# Nanobody edits at a thioredoxin interface

The target is thioredoxin: MVLAITDQTFEEEVLKSTQPVLVDLWAPWCGPCRMVGPIIESLSEKNKGKFKFCKLNVDENQRIASSYNIMSIPTLMFFKDSKVVDMVVGAVPEEALQQKIDSLLS

The starting nanobody, numbered sequentially along its chain, is: QVQLQESGGGLVQAGGSLRLSCAVSGITISDYDMYWYRQAPGKQRELVAIIFSNGNTFYADSAKGRFTISRDNTKNTVYLQMDNLKPEDTAVYYCNALAGARLYWGQGTQVTVSS

Predicted complex (target, then binder):
Amino acid sequence: MVLAITDQTFEEEVLKSTQPVLVDLWAPWCGPCRMVGPIIESLSEKNKGKFKFCKLNVDENQRIASSYNIMSIPTLMFFKDSKVVDMVVGAVPEEALQQKIDSLLS
Amino acid sequence: QVQLQESGGGLVQAGGSLRLSCAVSGITISDYDMYWYRQAPGKQRELVAIIFSNGNTFYADSAKGRFTISRDNTKNTVYLQMDNLKPEDTAVYYCNALAGARLYWGQGTQVTVSS
């Protein structure tokens, strides 16, 4: 399950999370973002209970993207212990993201 | 501060090889996951390869079997060895890393593969 979040819910859902979090930054007009969505859904099922998955529509929620100096979408932000610990830019294969997830769980 | 500088690009015939370098200052590369991306004209920037801090690697399908990411920790430099180059590999190649909650990119190095 991928949780839709906003600028207002980001702190509670991402920064205060006790699990590591992947945040998918997307927008409805973004063609490559459509390829990422199914990948993130798949990862959320495979890593259920170990990793939290969120998505943020940057068209409707511009503060978080601005504060992290996001210059393009899709961008996947990885959070652990209330801090961004990595960013992966662009539509990337599920295998790459799974390897990143595994490195952050170990 | 953290700086990444790519080099080694150029014009090469299809089937040829190039080695790209990413010289890094301001961080110790063995403590970080280091990335190569590329961007062809009119295309989105796409992932090519990762070398994780523990030394494990990942390759995009377009790179598997032809490209090798490596690093030299004594020179604080990341490499991308590109073999059997094809015209579709023509792009600007970038290295990057996230350090101190900030994404750092190099300026890019142009690779042009002629048929």

All structures and binding effects here are computed, not measured, and may be mistaken.

## CDR2 and the target's C-terminal helix

The first mutant is Y35->R + F52->E. Binder Y35 hydrogen-bonds to target D86 and lies against D86 and V88, while binder F52 rests on target Q99 and K100. Predicted binding is much weaker than for the starting design, which remains the reference. No reliable pose emerges. Replacing two contacting rings with charged groups probably costs packing, though neither edit is isolated.

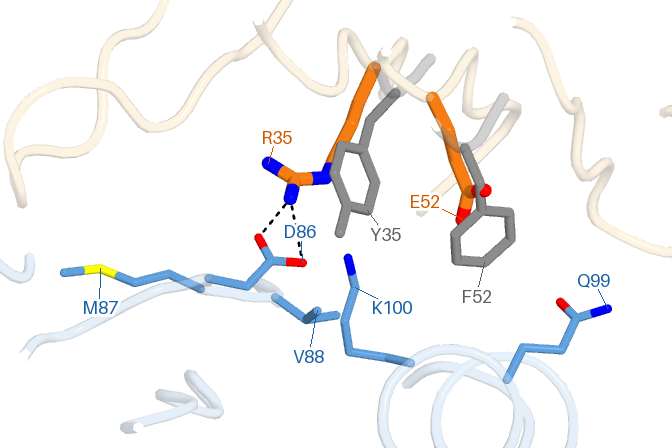
Y35->R + F52->E near target D86, V88, Q99 and K100, with old side chains gray, new ones orange and target residues blue. Here and below, any dashes link polar atoms that lie close in one sampled model; the text follows the consensus of the predictions, so the two can differ.

F52->Y + A101->F alters the same CDR2 ring and a CDR3 alanine that only grazes target V84. The mutant is far inferior by the score. Its placement is uncertain, and either added group could be responsible.

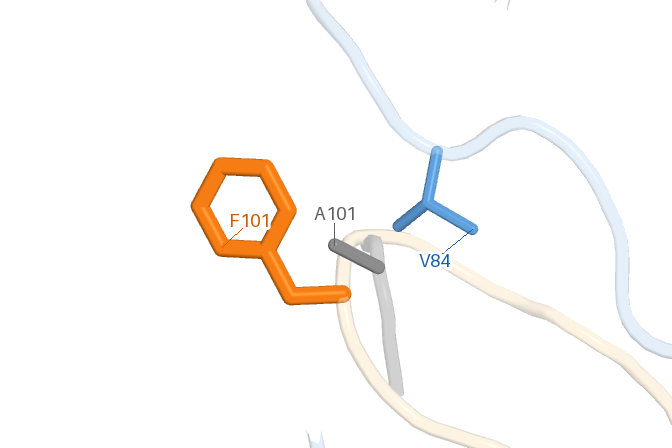
A101->F beside target V84, with the mutant laid onto the reference pose.

F52->L + F58->W pairs an aliphatic residue at 52 with a larger ring at 58, where phenylalanine covers target P93, E95, A96 and Q99. It underperforms badly in silico. There is no dependable pose, but both edits reshape the surface facing this helix and may spoil the fit.

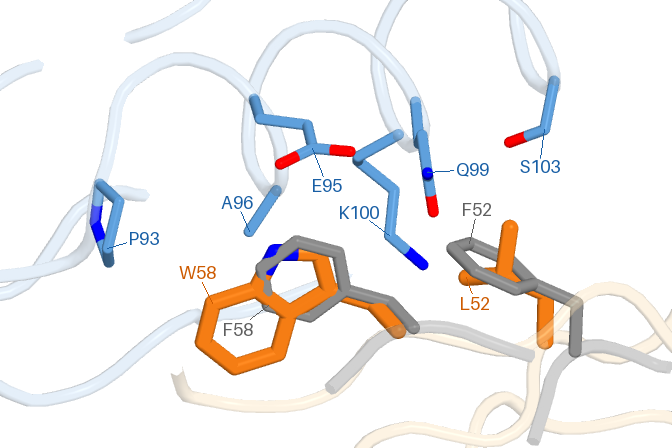
F52->L + F58->W near target P93, E95, A96, Q99 and K100.

F52->Y alone adds a hydroxyl to the ring lying on target Q99 and K100. This is predicted to be highly damaging. The complex cannot be modelled with confidence, so the substitution is harmful even without A101->F. The site may be closely matched to phenylalanine's shape, leaving no place for a hydroxyl.

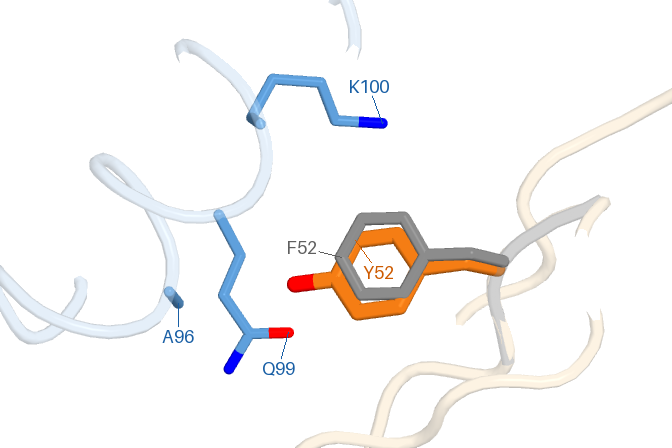
F52->Y beside target A96, Q99 and K100.

N54->K changes a CDR2 residue with no consistent target contact. The mutant outperforms the reference in silico and replaces it. K54 hydrogen-bonds to target S106, the last residue of the chain shown. Lysine's length probably brings a donor within reach while sparing the existing packing.

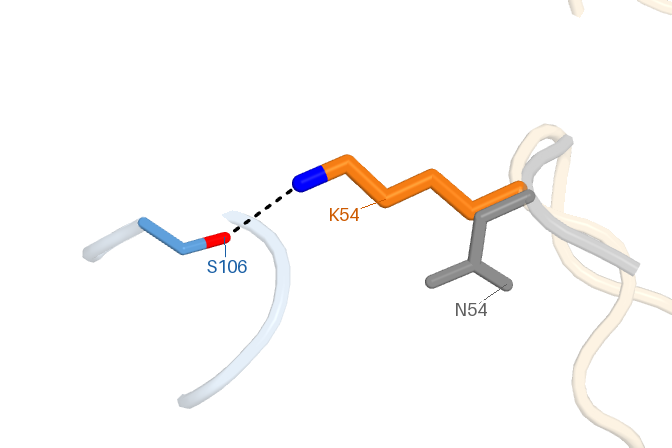
N54->K beside target S106.

F52->Y is now made with K54 present, again at the contact with target Q99 and K100. Predicted binding is much weaker. The pose is once more unreliable, so the nearby lysine does not compensate.

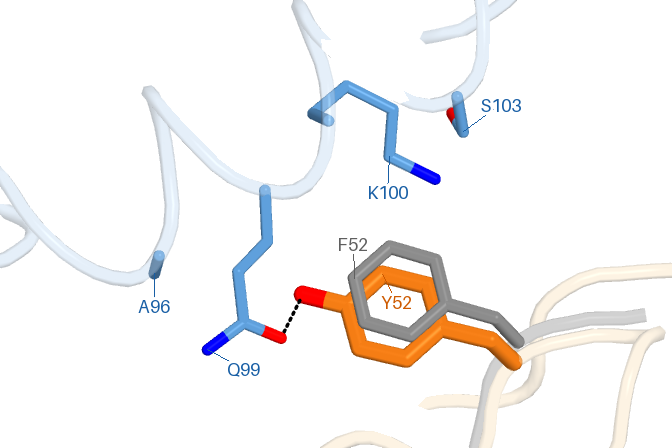
F52->Y near target A96, Q99, K100 and S103.

## CDR1 and the target strand around D86

Y35->W + L103->F enlarges two binder residues. In the current reference, Y35 hydrogen-bonds to target D86 and K100 and packs against D86 and V88, while L103 touches target M87. By the score, the mutant is greatly inferior. The nanobody docks differently: W35 hydrogen-bonds to D86 and the M87 backbone, and F103 moves onto target A96 and K100. The combined bulk may not fit the original arrangement.

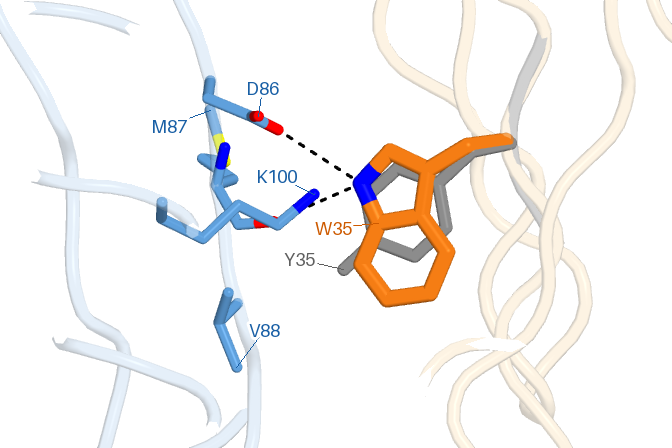
Y35->W near target D86, M87, V88 and K100, with the old binder laid onto the new pose.

Y35->A + R102->K removes the tyrosine ring and its hydrogen bonds, and swaps a binder arginine that just brushes target N69. The pair is predicted to be severely damaging. No trustworthy pose results. Y35 has more contacts to lose and is the likelier cause, but this mutant cannot separate the two.

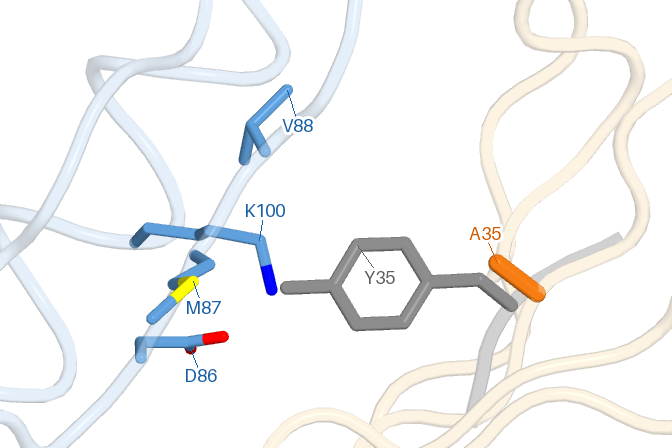
Y35->A near target D86, M87, V88 and K100.

D33->K reverses a binder charge that forms a salt bridge with target K100 but also sits near the like-charged D86. It underperforms by a wide margin in silico. The model finds no convincing pose. Lysine might pair with D86, but losing the bridge and facing positive K100 plausibly matters more.

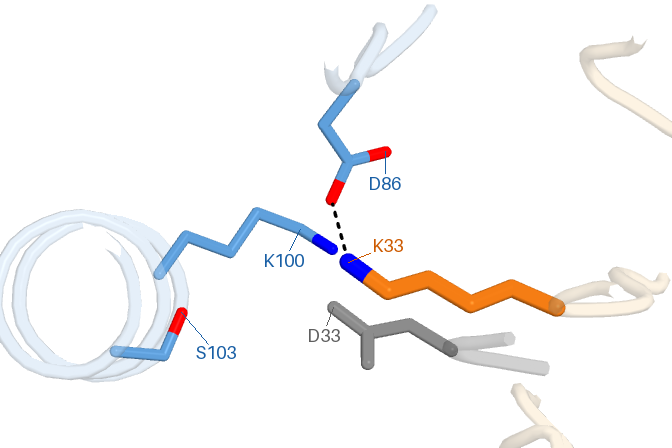
D33->K near target D86, K100 and S103.

Y35->T keeps a hydroxyl but drops the ring that reaches target D86, V88 and K100. Predicted binding becomes far weaker. T35 makes no stable target contact, probably because it is too short to span the gap.

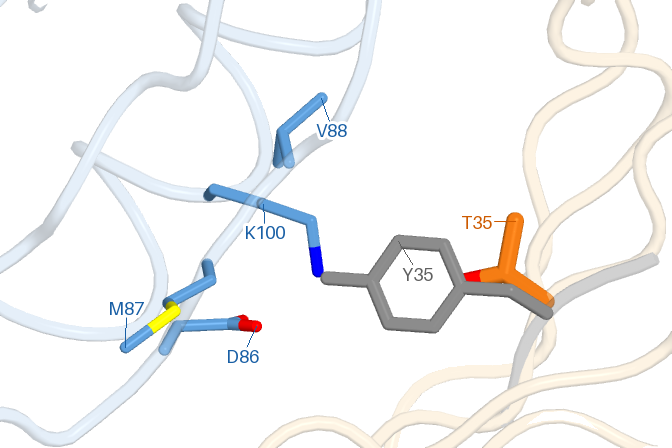
Y35->T near target D86, M87, V88 and K100.

L103->E puts an acid in place of the binder leucine touching target M87. The result is far inferior by the score. Its binding mode is unresolved, but a carboxylate would likely pay a cost for shedding water against nonpolar methionine.

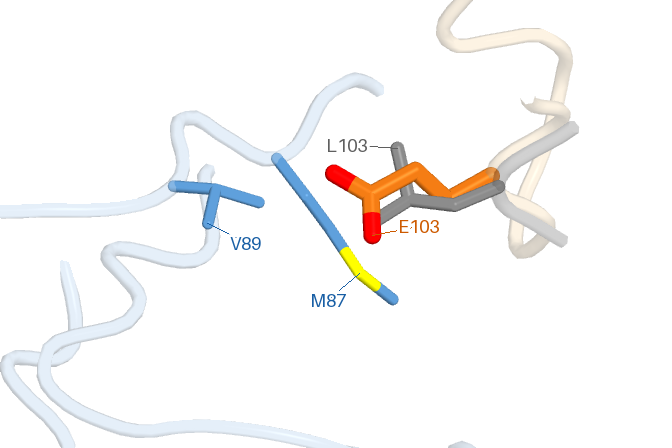
L103->E near target M87 and V89, with the mutant laid onto the reference pose.

Y35->W alone tests a larger ring at the contact with target D86, V88 and K100. Predicted binding is weaker, though the drop is smaller than with threonine. W35 still packs against V88 but loses both hydrogen bonds. Elsewhere, binder L98 gains contact with target V84, and binder K64 loses its salt bridge with target E95. Tyrosine seems to suit this site by combining a packing ring with a well-placed hydroxyl.

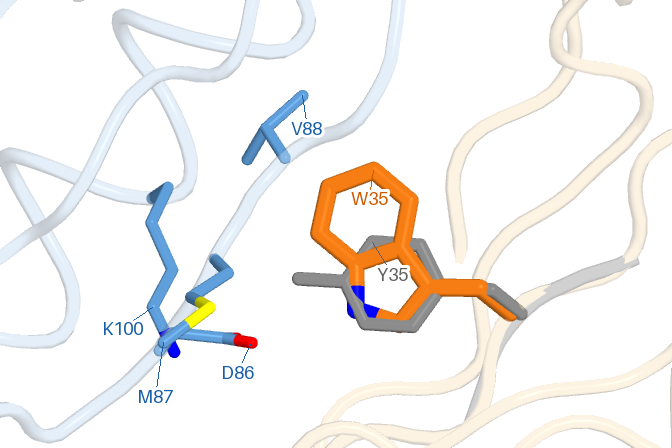
Y35->W near target D86, M87, V88 and K100.

## CDR3 and the flanking contacts

I29->V + A101->E changes a CDR1 residue with no lasting target contact and the alanine that lightly touches target V84 and M87. This mutant is superior by the score and becomes the reference. V29 still makes no steady contact. E101 packs against target K83 and V84 and hydrogen-bonds to the V84 backbone, while binder L98 also reaches V84. These contacts point to A101->E, although neither edit is tested alone.

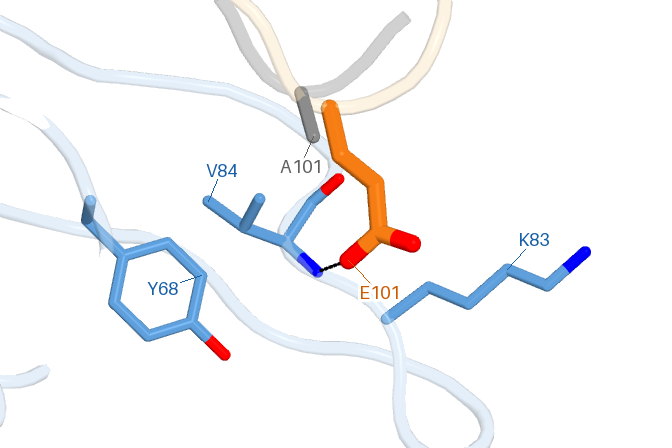
A101->E near target Y68, K83 and V84.

D33->E + L103->Y lengthens the acid paired with target K100 and places a phenol at the M87 contact. In silico, the mutant underperforms heavily. With no credible pose, a misplaced charge and crowding near M87 both remain possible explanations.

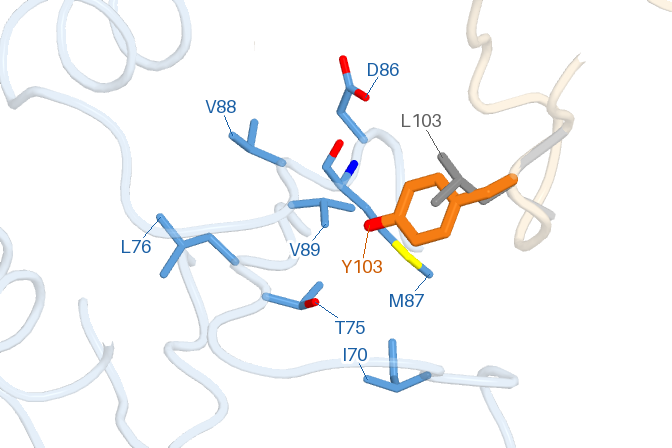
L103->Y near target D86, M87, V88 and V89, with the mutant laid onto the reference pose.

L98->F changes the CDR3 leucine lying along target V84, V85, D86 and M87. The edit is predicted to be strongly advantageous and is carried into the reference. F98 touches the same residues, and binder Q44 gains contact with target P32. Binder Y35 stops packing against D86, and E101 loses its K83 contact and backbone hydrogen bond. The contacts alone do not explain so large a gain; the broad ring may cover the strand more fully.

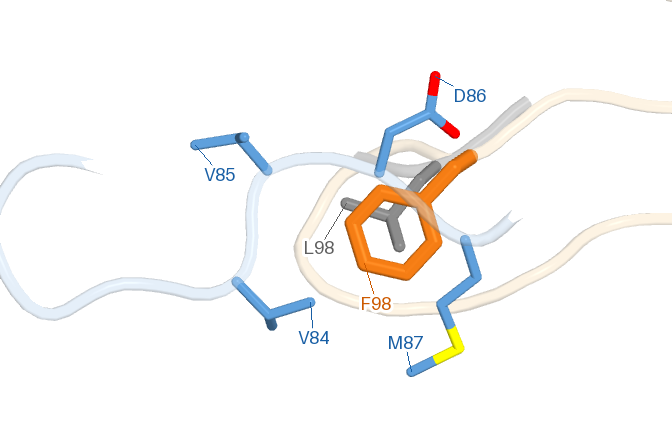
L98->F along target V84, V85, D86 and M87.

F52->W + F58->W enlarges both CDR2 rings, the first on target Q99 and K100, the second now on P93, E95 and A96. Predicted binding is much weaker. Both tryptophans keep those contacts, W52 adds a hydrogen bond to Q99, and W58 touches Q99 and hydrogen-bonds to E95. These contacts do not account for the loss, which may reflect strain from the extra bulk.

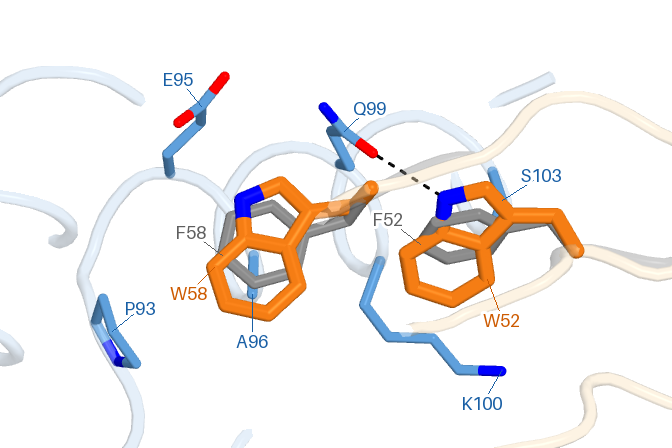
F52->W + F58->W near target P93, E95, A96, Q99 and K100.

## What thioredoxin wants from a binder

The best design carries I29->V + N54->K + L98->F + A101->E. It is far superior to the start by the score, and its interface is modelled with confidence.

Its sequence is: QVQLQESGGGLVQAGGSLRLSCAVSGITVSDYDMYWYRQAPGKQRELVAIIFSKGNTFYADSAKGRFTISRDNTKNTVYLQMDNLKPEDTAVYYCNAFAGERLYWGQGTQVTVSS

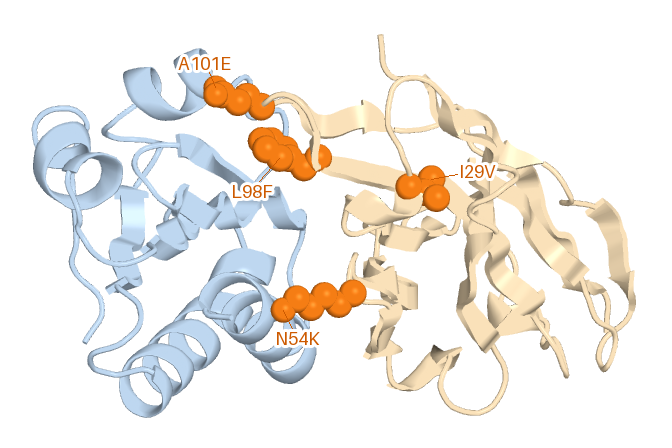
The whole complex, with the target pale blue, the binder pale orange and side chains that differ from the start as orange spheres.

Along the target strand from V84 to V89, the predictions favor mostly nonpolar cover: phenylalanine at binder position 98, leucine at 103 against M87, and tyrosine at 35 to pack on V88 and hydrogen-bond to D86. Binder Y37 and W105 on target V89, L47 on V92, and K64 paired with E95 also contribute contacts, but are never edited.

On the helix side, the predictions favor phenylalanine at binder 52 and an aspartate at 33 paired with target K100. Phenylalanine at 58 is also retained, though its only alternative, tryptophan, always accompanies an edit at 52. At the edges, they favor lysine at 54, reaching target S106, and less certainly glutamate at 101 beside V84.

The predictions argue against replacing binder Y35 or F52, even with another aromatic, and against a positive charge at 33 or an acid at 103. Extra hydrogen bonds alone do not ensure stronger predicted binding.